Student: The target is a cupin type-2 domain-containing protein, with this sequence: MKGFVENIEDMTTGNRSFRHVLYTGSHLQLVVMSLKAGQDIGEEVHPGRDQFFRVEKGKGKIVIDGKSHKIAADDAIVVPAGARHNLINTGKKALKLYTLYGPPNHVDKLVQVTKSEALASKEHFSGITTEPRVNGKSRNHSIAPNVPM

The starting design is an 86-residue minibinder: GDDDGDEDEEEIDDFIDDLADAVDELLEDPGQQKEAFRLLEEVAMSKNNTKIQKSIIIYLKHLVYVYPELKKEAKALRKAIKRALQ

A model of the two together, with the target as the first chain:
Amino acid sequence: MKGFVENIEDMTTGNRSFRHVLYTGSHLQLVVMSLKAGQDIGEEVHPGRDQFFRVEKGKGKIVIDGKSHKIAADDAIVVPAGARHNLINTGKKALKLYTLYGPPNHVDKLVQVTKSEALASKEHFSGITTEPRVNGKSRNHSIAPNVPM
Amino acid sequence: GDDDGDEDEEEIDDFIDDLADAVDELLEDPGQQKEAFRLLEEVAMSKNNTKIQKSIIIYLKHLVYVYPELKKEAKALRKAIKRALQ
């Protein structure tokens, strides 16, 4: 397998899409996000996964179970499974971040150019990783495929 | 710098966004993907602007994750732009 080796700051700050899946492993999914000024990800709960965020450019806030935290470039955020959260761009320029889902949350290779596309989408992780193995053990069996999100 | 420096940076950012929007639209049509690359190359070589050239390199890195079939063309153009930066 080749894995994923890129300058993550470049890939994150140069991303123009609301959500873009860069790599899907069996246990981690790497996603870059860009939020326009005043835009938020939307309030979510992920019962079956933890989510890590790293802010690369811009400023905003994250609300975790009702508690607000200011965030800026170089900040790390961990949202544990089951916590209600929303990440909000409070700056005047785009907020650029990458996130890791553990386990994967989205379809591999997903690109959602706008938040409207993301809100309209009903996609969920399909069990297909970026580099499936030949001859049998390429499927992601660590996630129950029928668990609702 | 002065206010002209800040204004120039914002104008360059706006130009990069407009370029990326145009190229995104061209790439969605397989018949216009060569035109997309021609436009990126023309801008990268004619503008001779380090920020624009680096932004196009990063754009091309992203492109291969959306259009894996264009990996060879994207790599070739990134190398050409990197040589122009040296």

How does it sit on the target?

Tutor: All structures and binding outcomes here are computed predictions, not laboratory measurements. On the binder's first helix, D17, D21 and D24 form salt bridges with target R16, while A20 rests against it. On the third helix, I58 meets target D10 and G14, K61 lies against target M11, and Y65 against target H20. Binder H62 touches target M11 and N15 and hydrogen-bonds to the M11 backbone. On the fourth helix, K71 sits near a like charge, target K2.

Student: The first round makes A20T and Y65I in the binder. What happens?

Tutor: These replace the alanine against target R16 and the tyrosine against target H20. The variant ranks worse, so the starting design stays. It cannot be placed reliably on the target, which leaves no contacts to explain the loss.

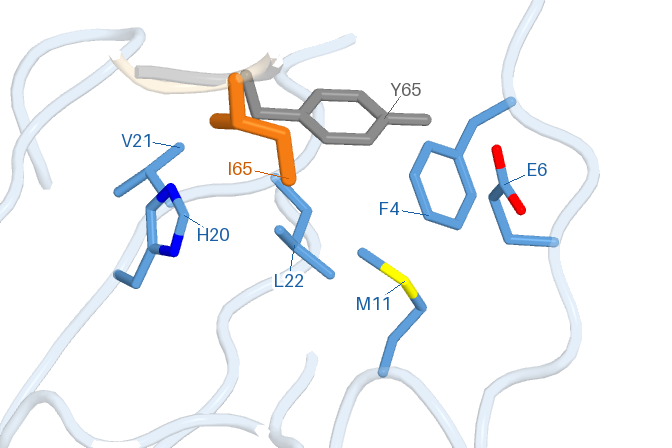
Y65I laid onto the earlier pose near target M11, H20 and L22, with the old side chain gray, the new one orange and target residues blue. The close-ups each come from a single predicted structure, whose polar contacts are dashed; the text counts only contacts that most of the models share.

Student: What about A20F alone, at that same alanine beside target R16?

Tutor: It is a predicted gain and becomes the best design so far. F20 still lies against R16, and its ring probably offers the long arginine side chain more surface than a methyl group can.

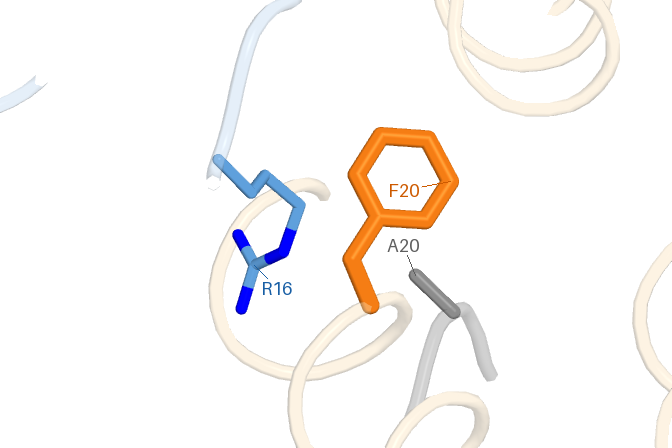
A20F beside target R16.

Student: How do D21Y and K61D fare?

Tutor: Binder D21 pairs with target R16, while K61 now bridges to target E6 and touches M11. Replacing both brings a large predicted loss, with no dependable pose. Removing the salt bridges and putting an acid near E6 are plausible causes, though their effects cannot be separated.

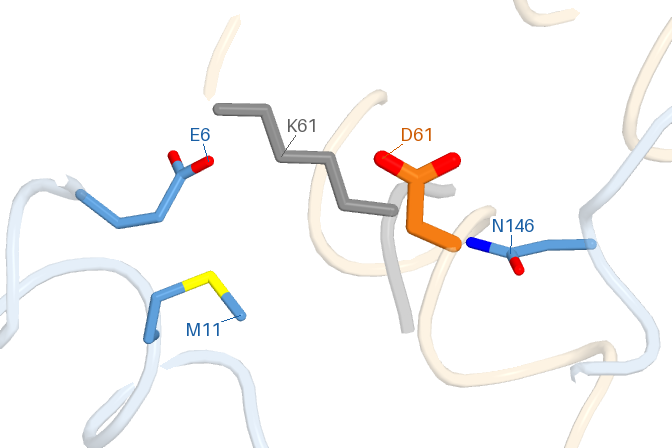
K61D near target E6 and M11.

Student: And H62F with Y65S, on the third helix?

Tutor: Binder H62 touches target M11, N15 and H20, hydrogen-bonding to H20 and the M11 backbone, and Y65 rests on target H20 and V111. The pair is predicted to bind more tightly, and both changes are kept. F62 nestles among target M11, G14, N15, H20, L22 and V32, while S65 only grazes H20 and V111. Binder D17 also regains its bridge to target R16. Filling a largely nonpolar hollow may outweigh the lost hydrogen bonds, but neither change is tested alone.

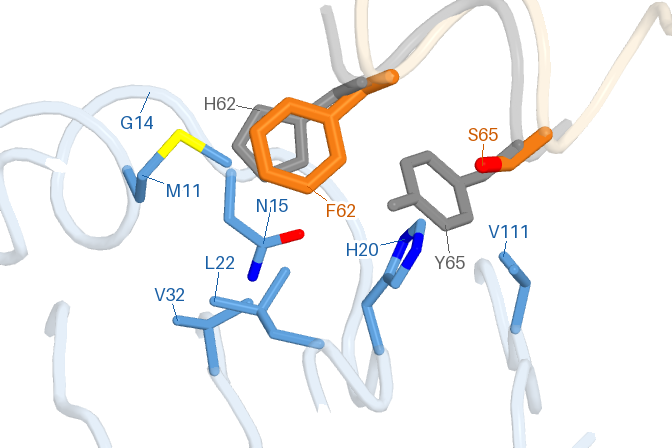
H62F and Y65S among target M11, H20, L22, V32 and V111.

Student: What does D13E do?

Tutor: Binder D13, on the first helix, forms a salt bridge with target K57. Predicted affinity is about the same, and the change is not kept. Glutamate makes the same bridge, so the flexible lysine apparently accommodates either length of acid.

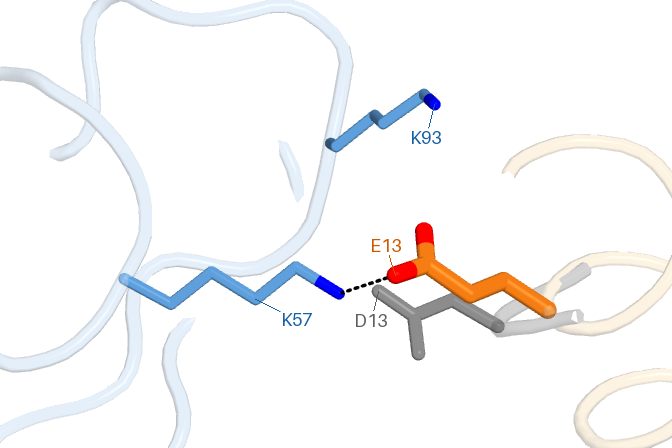
D13E near target K57 and K93.

Student: Suppose F20W comes with K61E?

Tutor: Binder F20 leans on target R16, and K61 pairs with target E6. This variant ranks far worse. W20 keeps the arginine contact, but E61 only brushes target M11. Binder V66 gains a contact with target V113, while D17 loses its bridge to R16. Turning an attraction to E6 into a repulsion is a likely cost, although the bulkier tryptophan may contribute.

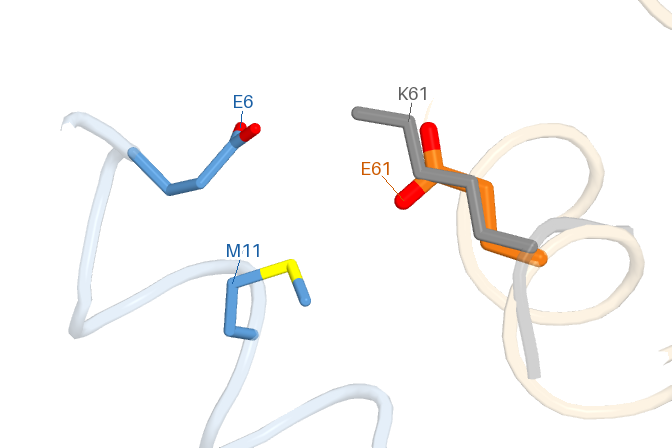
K61E near target E6 and M11.

Student: What about E69K, at a binder loop residue with no lasting target contact?

Tutor: It is predicted to be helpful and joins the best design so far. K69 has no lasting partner either, so the contacts do not explain the gain. A longer-range effect of making this very acidic binder less negative is one possibility.

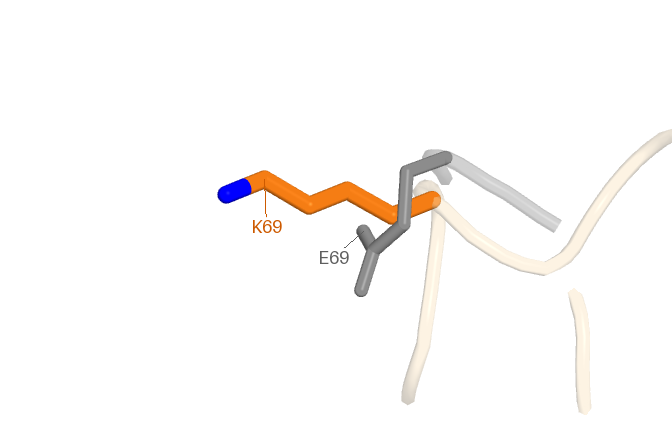
E69K, with no target residue close enough to be drawn.

Student: How does E7M with K61W compare?

Tutor: Binder E7 is in a loop with no settled target contact, and K61 bridges to target E6. Predicted affinity is higher, so both changes carry forward. M7 also finds no partner, while W61 lies against target M11 and L22, and binder I58 loses its contact with M11. The broad indole ring plausibly covers enough nonpolar surface to repay the lost salt bridge, though a contribution from M7 cannot be excluded.

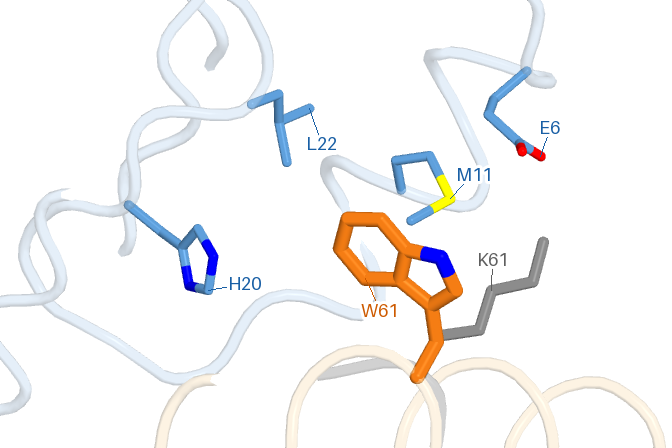
K61W among target E6, M11, H20 and L22.

Student: Back on the first helix, what comes of D17L and D21T?

Tutor: By now binder D17 only skims target R16, whereas D21 forms a salt bridge with it. The variant is predicted to bind far more weakly. L17 has no stable contact, and T21 hardly reaches R16. Binder F20 also comes off R16, and D14 loses a bridge to target K93, although S65 gains a hydrogen bond to target H20. Removing both acids seems to loosen the first helix's hold.

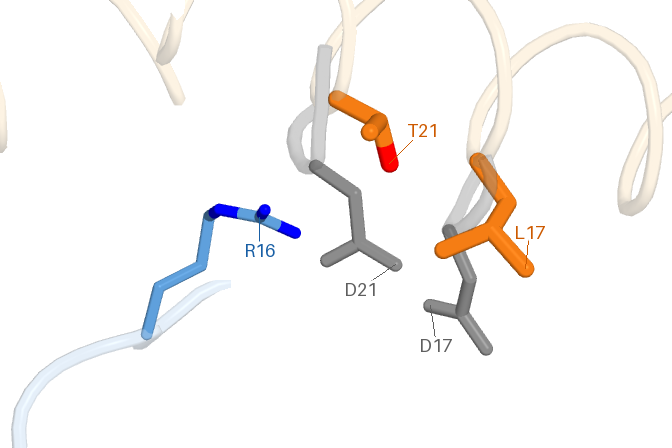
D17L and D21T beside target R16.

Student: D13E comes up again, with binder D13 still paired to target K57. How does it do in this design?

Tutor: The ranking is essentially unchanged, and D13 stays. E13 preserves the bridge, again suggesting that the acid's length matters little here.

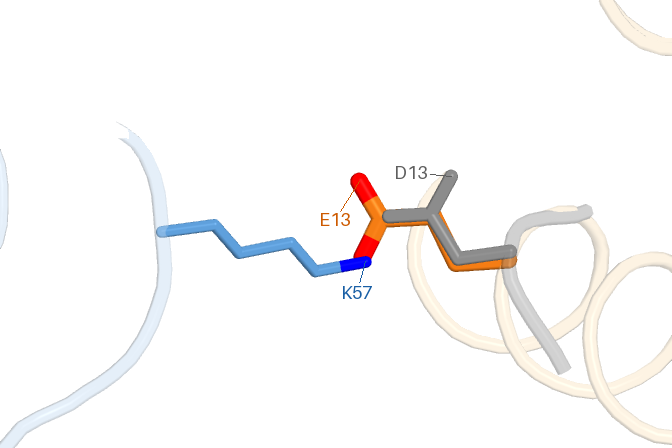
D13E beside target K57.

Student: What happens with F62R and S65K?

Tutor: Binder F62 occupies the hollow around target M11, L22 and V32, and S65 lightly touches target H20 and V111. The predicted loss is large, and no trustworthy pose emerges. Burying a charged arginine among nonpolar side chains would probably be costly, and the added lysine may compound that.

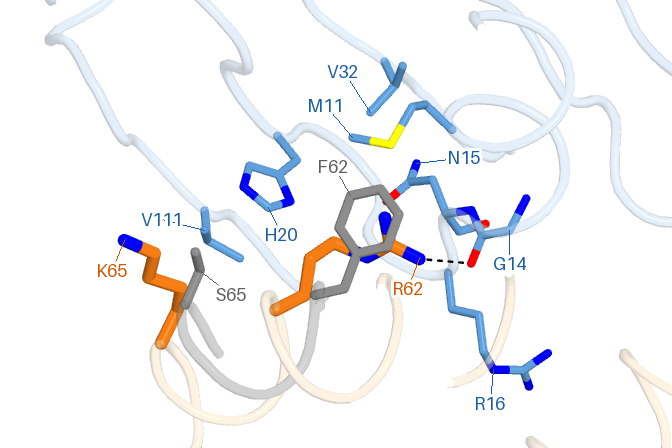
F62R and S65K near target M11, H20, V32 and V111.

Student: And D24E, which lengthens a binder acid paired with target R16?

Tutor: It is predicted to be harmless, with no clear gain, and is not adopted. E24 keeps the bridge. Elsewhere, binder K54 pairs with target D10 and I58 leaves target G14. Either acid appears able to reach the arginine.

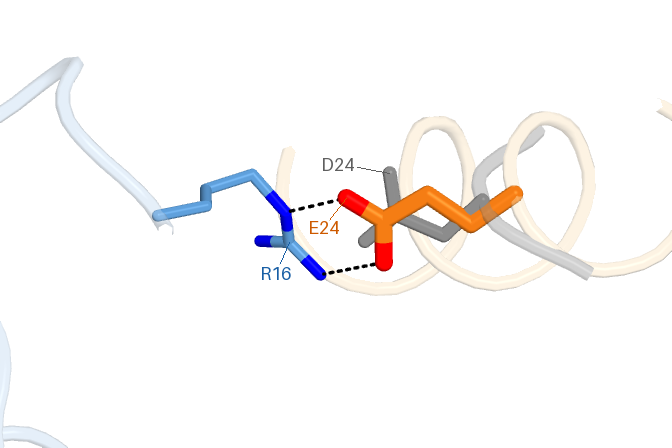
D24E beside target R16.

Student: What if D14G and D24A are made together?

Tutor: Binder D14 bridges to target K93, and D24 to target R16. The combination ranks worse. Neither new residue holds a target contact, though binder K54 again pairs with target D10. The missing bridges could be responsible, as could glycine's tendency to loosen a helix, but this round cannot distinguish them.

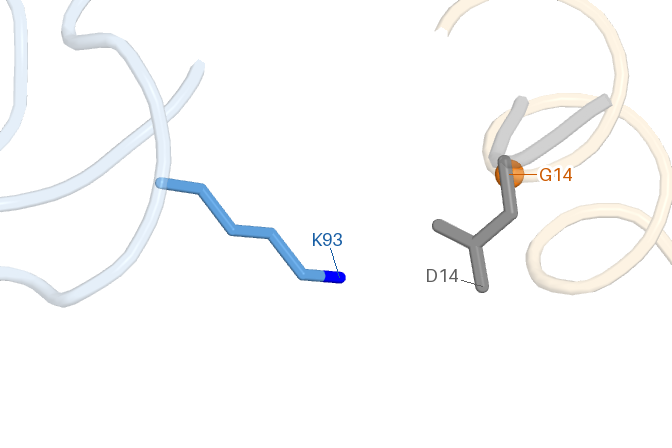
D14G near target K93.

Student: How about D24P, at that same partner of target R16?

Tutor: Predicted affinity is lower. P24 makes no lasting contact, and binder D21 also loses its bridge to R16. New contacts from binder K54 to target D10 and from W61 to target F4 do not compensate. Proline removes the charge and lacks the backbone hydrogen that a helix uses, so it may disturb its neighbours too.

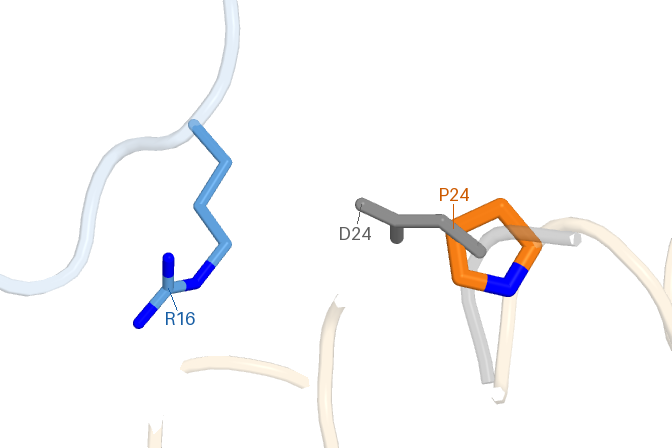
D24P beside target R16.

Student: What does D17L do by itself?

Tutor: Binder D17 makes only glancing contact with target R16. Replacing it ranks far worse. L17 also just grazes R16, but the binder shifts on the target. The local contacts do not explain so large a loss; perhaps negative charge near the arginine helps orient the helix. This change alone could account for much of the earlier loss with D21T.

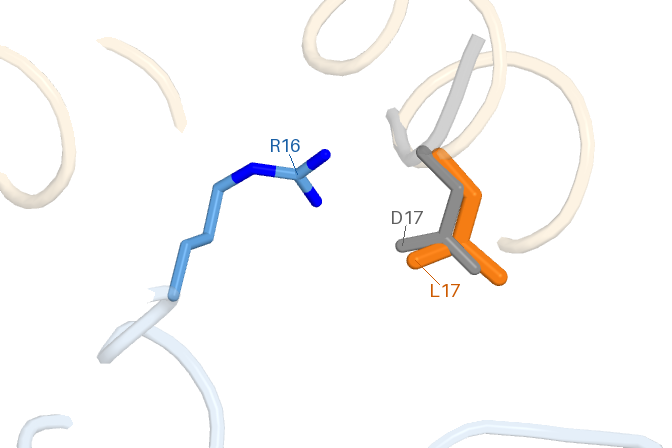
D17L near target R16.

Student: And F20Y with D21A?

Tutor: Both old residues engage target R16, F20 through its ring and D21 through its charge. The pair is predicted to be harmful. Y20 still rests on R16, A21 scarcely touches it, and binder V66 picks up target V113. Since the ring contact survives, the missing salt bridge is the likelier cause, though tyrosine is not tested separately.

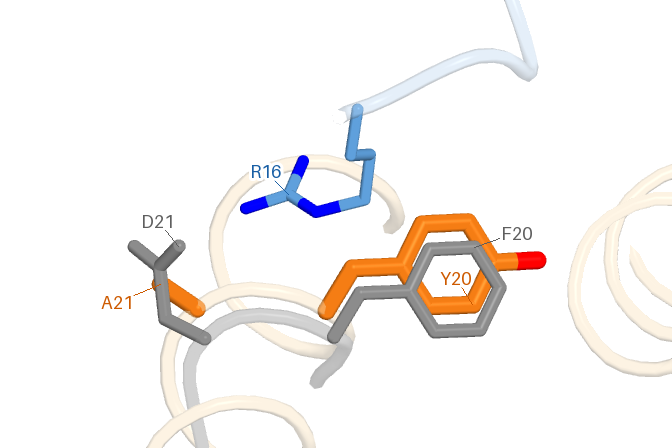
F20Y and D21A beside target R16.

Student: What follows from W61K and F62M?

Tutor: Binder W61 covers target M11 and L22, next to F62 in its hollow. This variant is predicted to bind more weakly. K61 restores the bridge to target E6, but M62 reaches only target N15 and H20. Binder S65 gains a hydrogen bond to H20, and V66 meets target V113. These additions apparently cannot replace the nonpolar coverage of the aromatic pair.

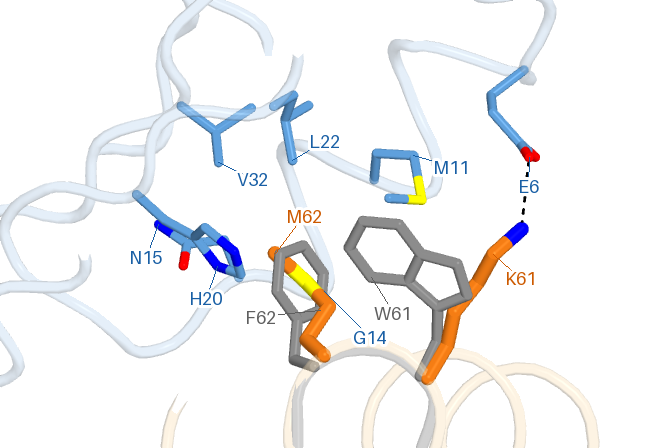
W61K and F62M among target E6, M11, N15, H20 and L22.

Student: How does D14G fare alone, given that binder D14 pairs with target K93?

Tutor: It ranks about level with the best design so far, which keeps D14. Glycine has no stable target contact, so that bridge looks dispensable. The earlier loss with D24A therefore points toward position 24, or toward removing both acids at once.

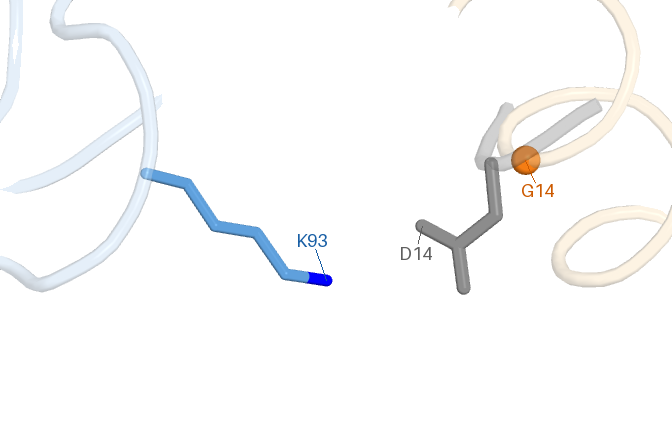
D14G near target K93.

Student: What about D17W, at the binder aspartate that skims target R16?

Tutor: It gives a predicted loss and is set aside. W17 finds a contact with target A94, which apparently does not repay removing the aspartate. Both leucine and tryptophan rank below the acid, consistent with a role for its charge.

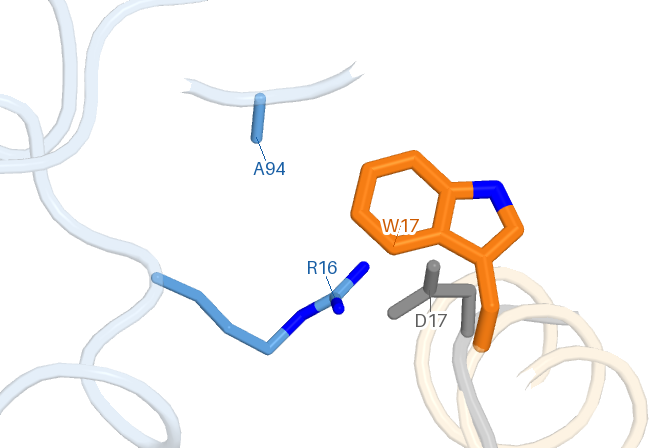
D17W near target R16 and A94.

Student: Which design comes out best overall?

Tutor: The one carrying E7M, A20F, K61W, H62F, Y65S and E69K. It ranks far better than the start, and its interface is predicted with confidence. Its sequence is: GDDDGDMDEEEIDDFIDDLFDAVDELLEDPGQQKEAFRLLEEVAMSKNNTKIQKSIIIYLWFLVSVYPKLKKEAKALRKAIKRALQ

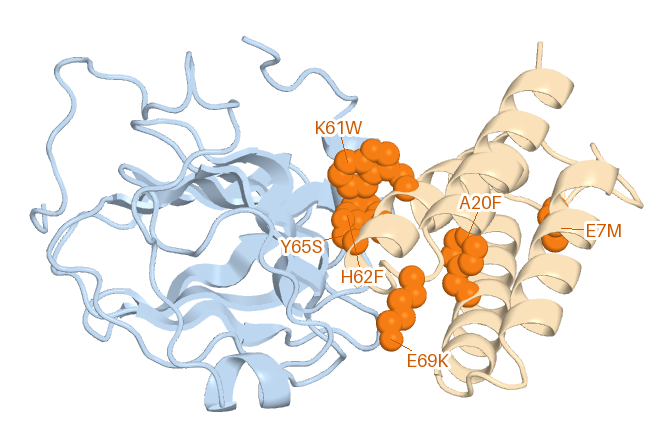
The whole final complex, with the target pale blue, the binder pale orange and side chains that differ from the start as orange spheres.

Student: So what does this target want from a binder?

Tutor: On the binder's third helix, the predictions favor aromatic side chains over the target's nonpolar patch: F62 in the hollow lined by target M11, H20, L22 and V32, and W61 across M11 and L22. A small serine at binder position 65 is compatible with this, while I58 rests on target D10 and G14.

Around target R16, they favor both rings and negative charge. Binder F20 and Y59 lie against the arginine, D21 and an acid of either length at position 24 bridge to it, and D17 is preferred despite its faint contact. Farther along, binder D13 pairs with target K57, and E10 and D14 with target K93, though D14 appears expendable. Lysine is favored over glutamate at binder position 69, without a direct contact to explain it.

The predictions argue against hydrophobic replacements at binder position 17 and proline at 24. With less certainty, because the changes come in pairs, they also disfavor an acid at 61, arginine or methionine at 62, and stripping the charge from 21 or 24.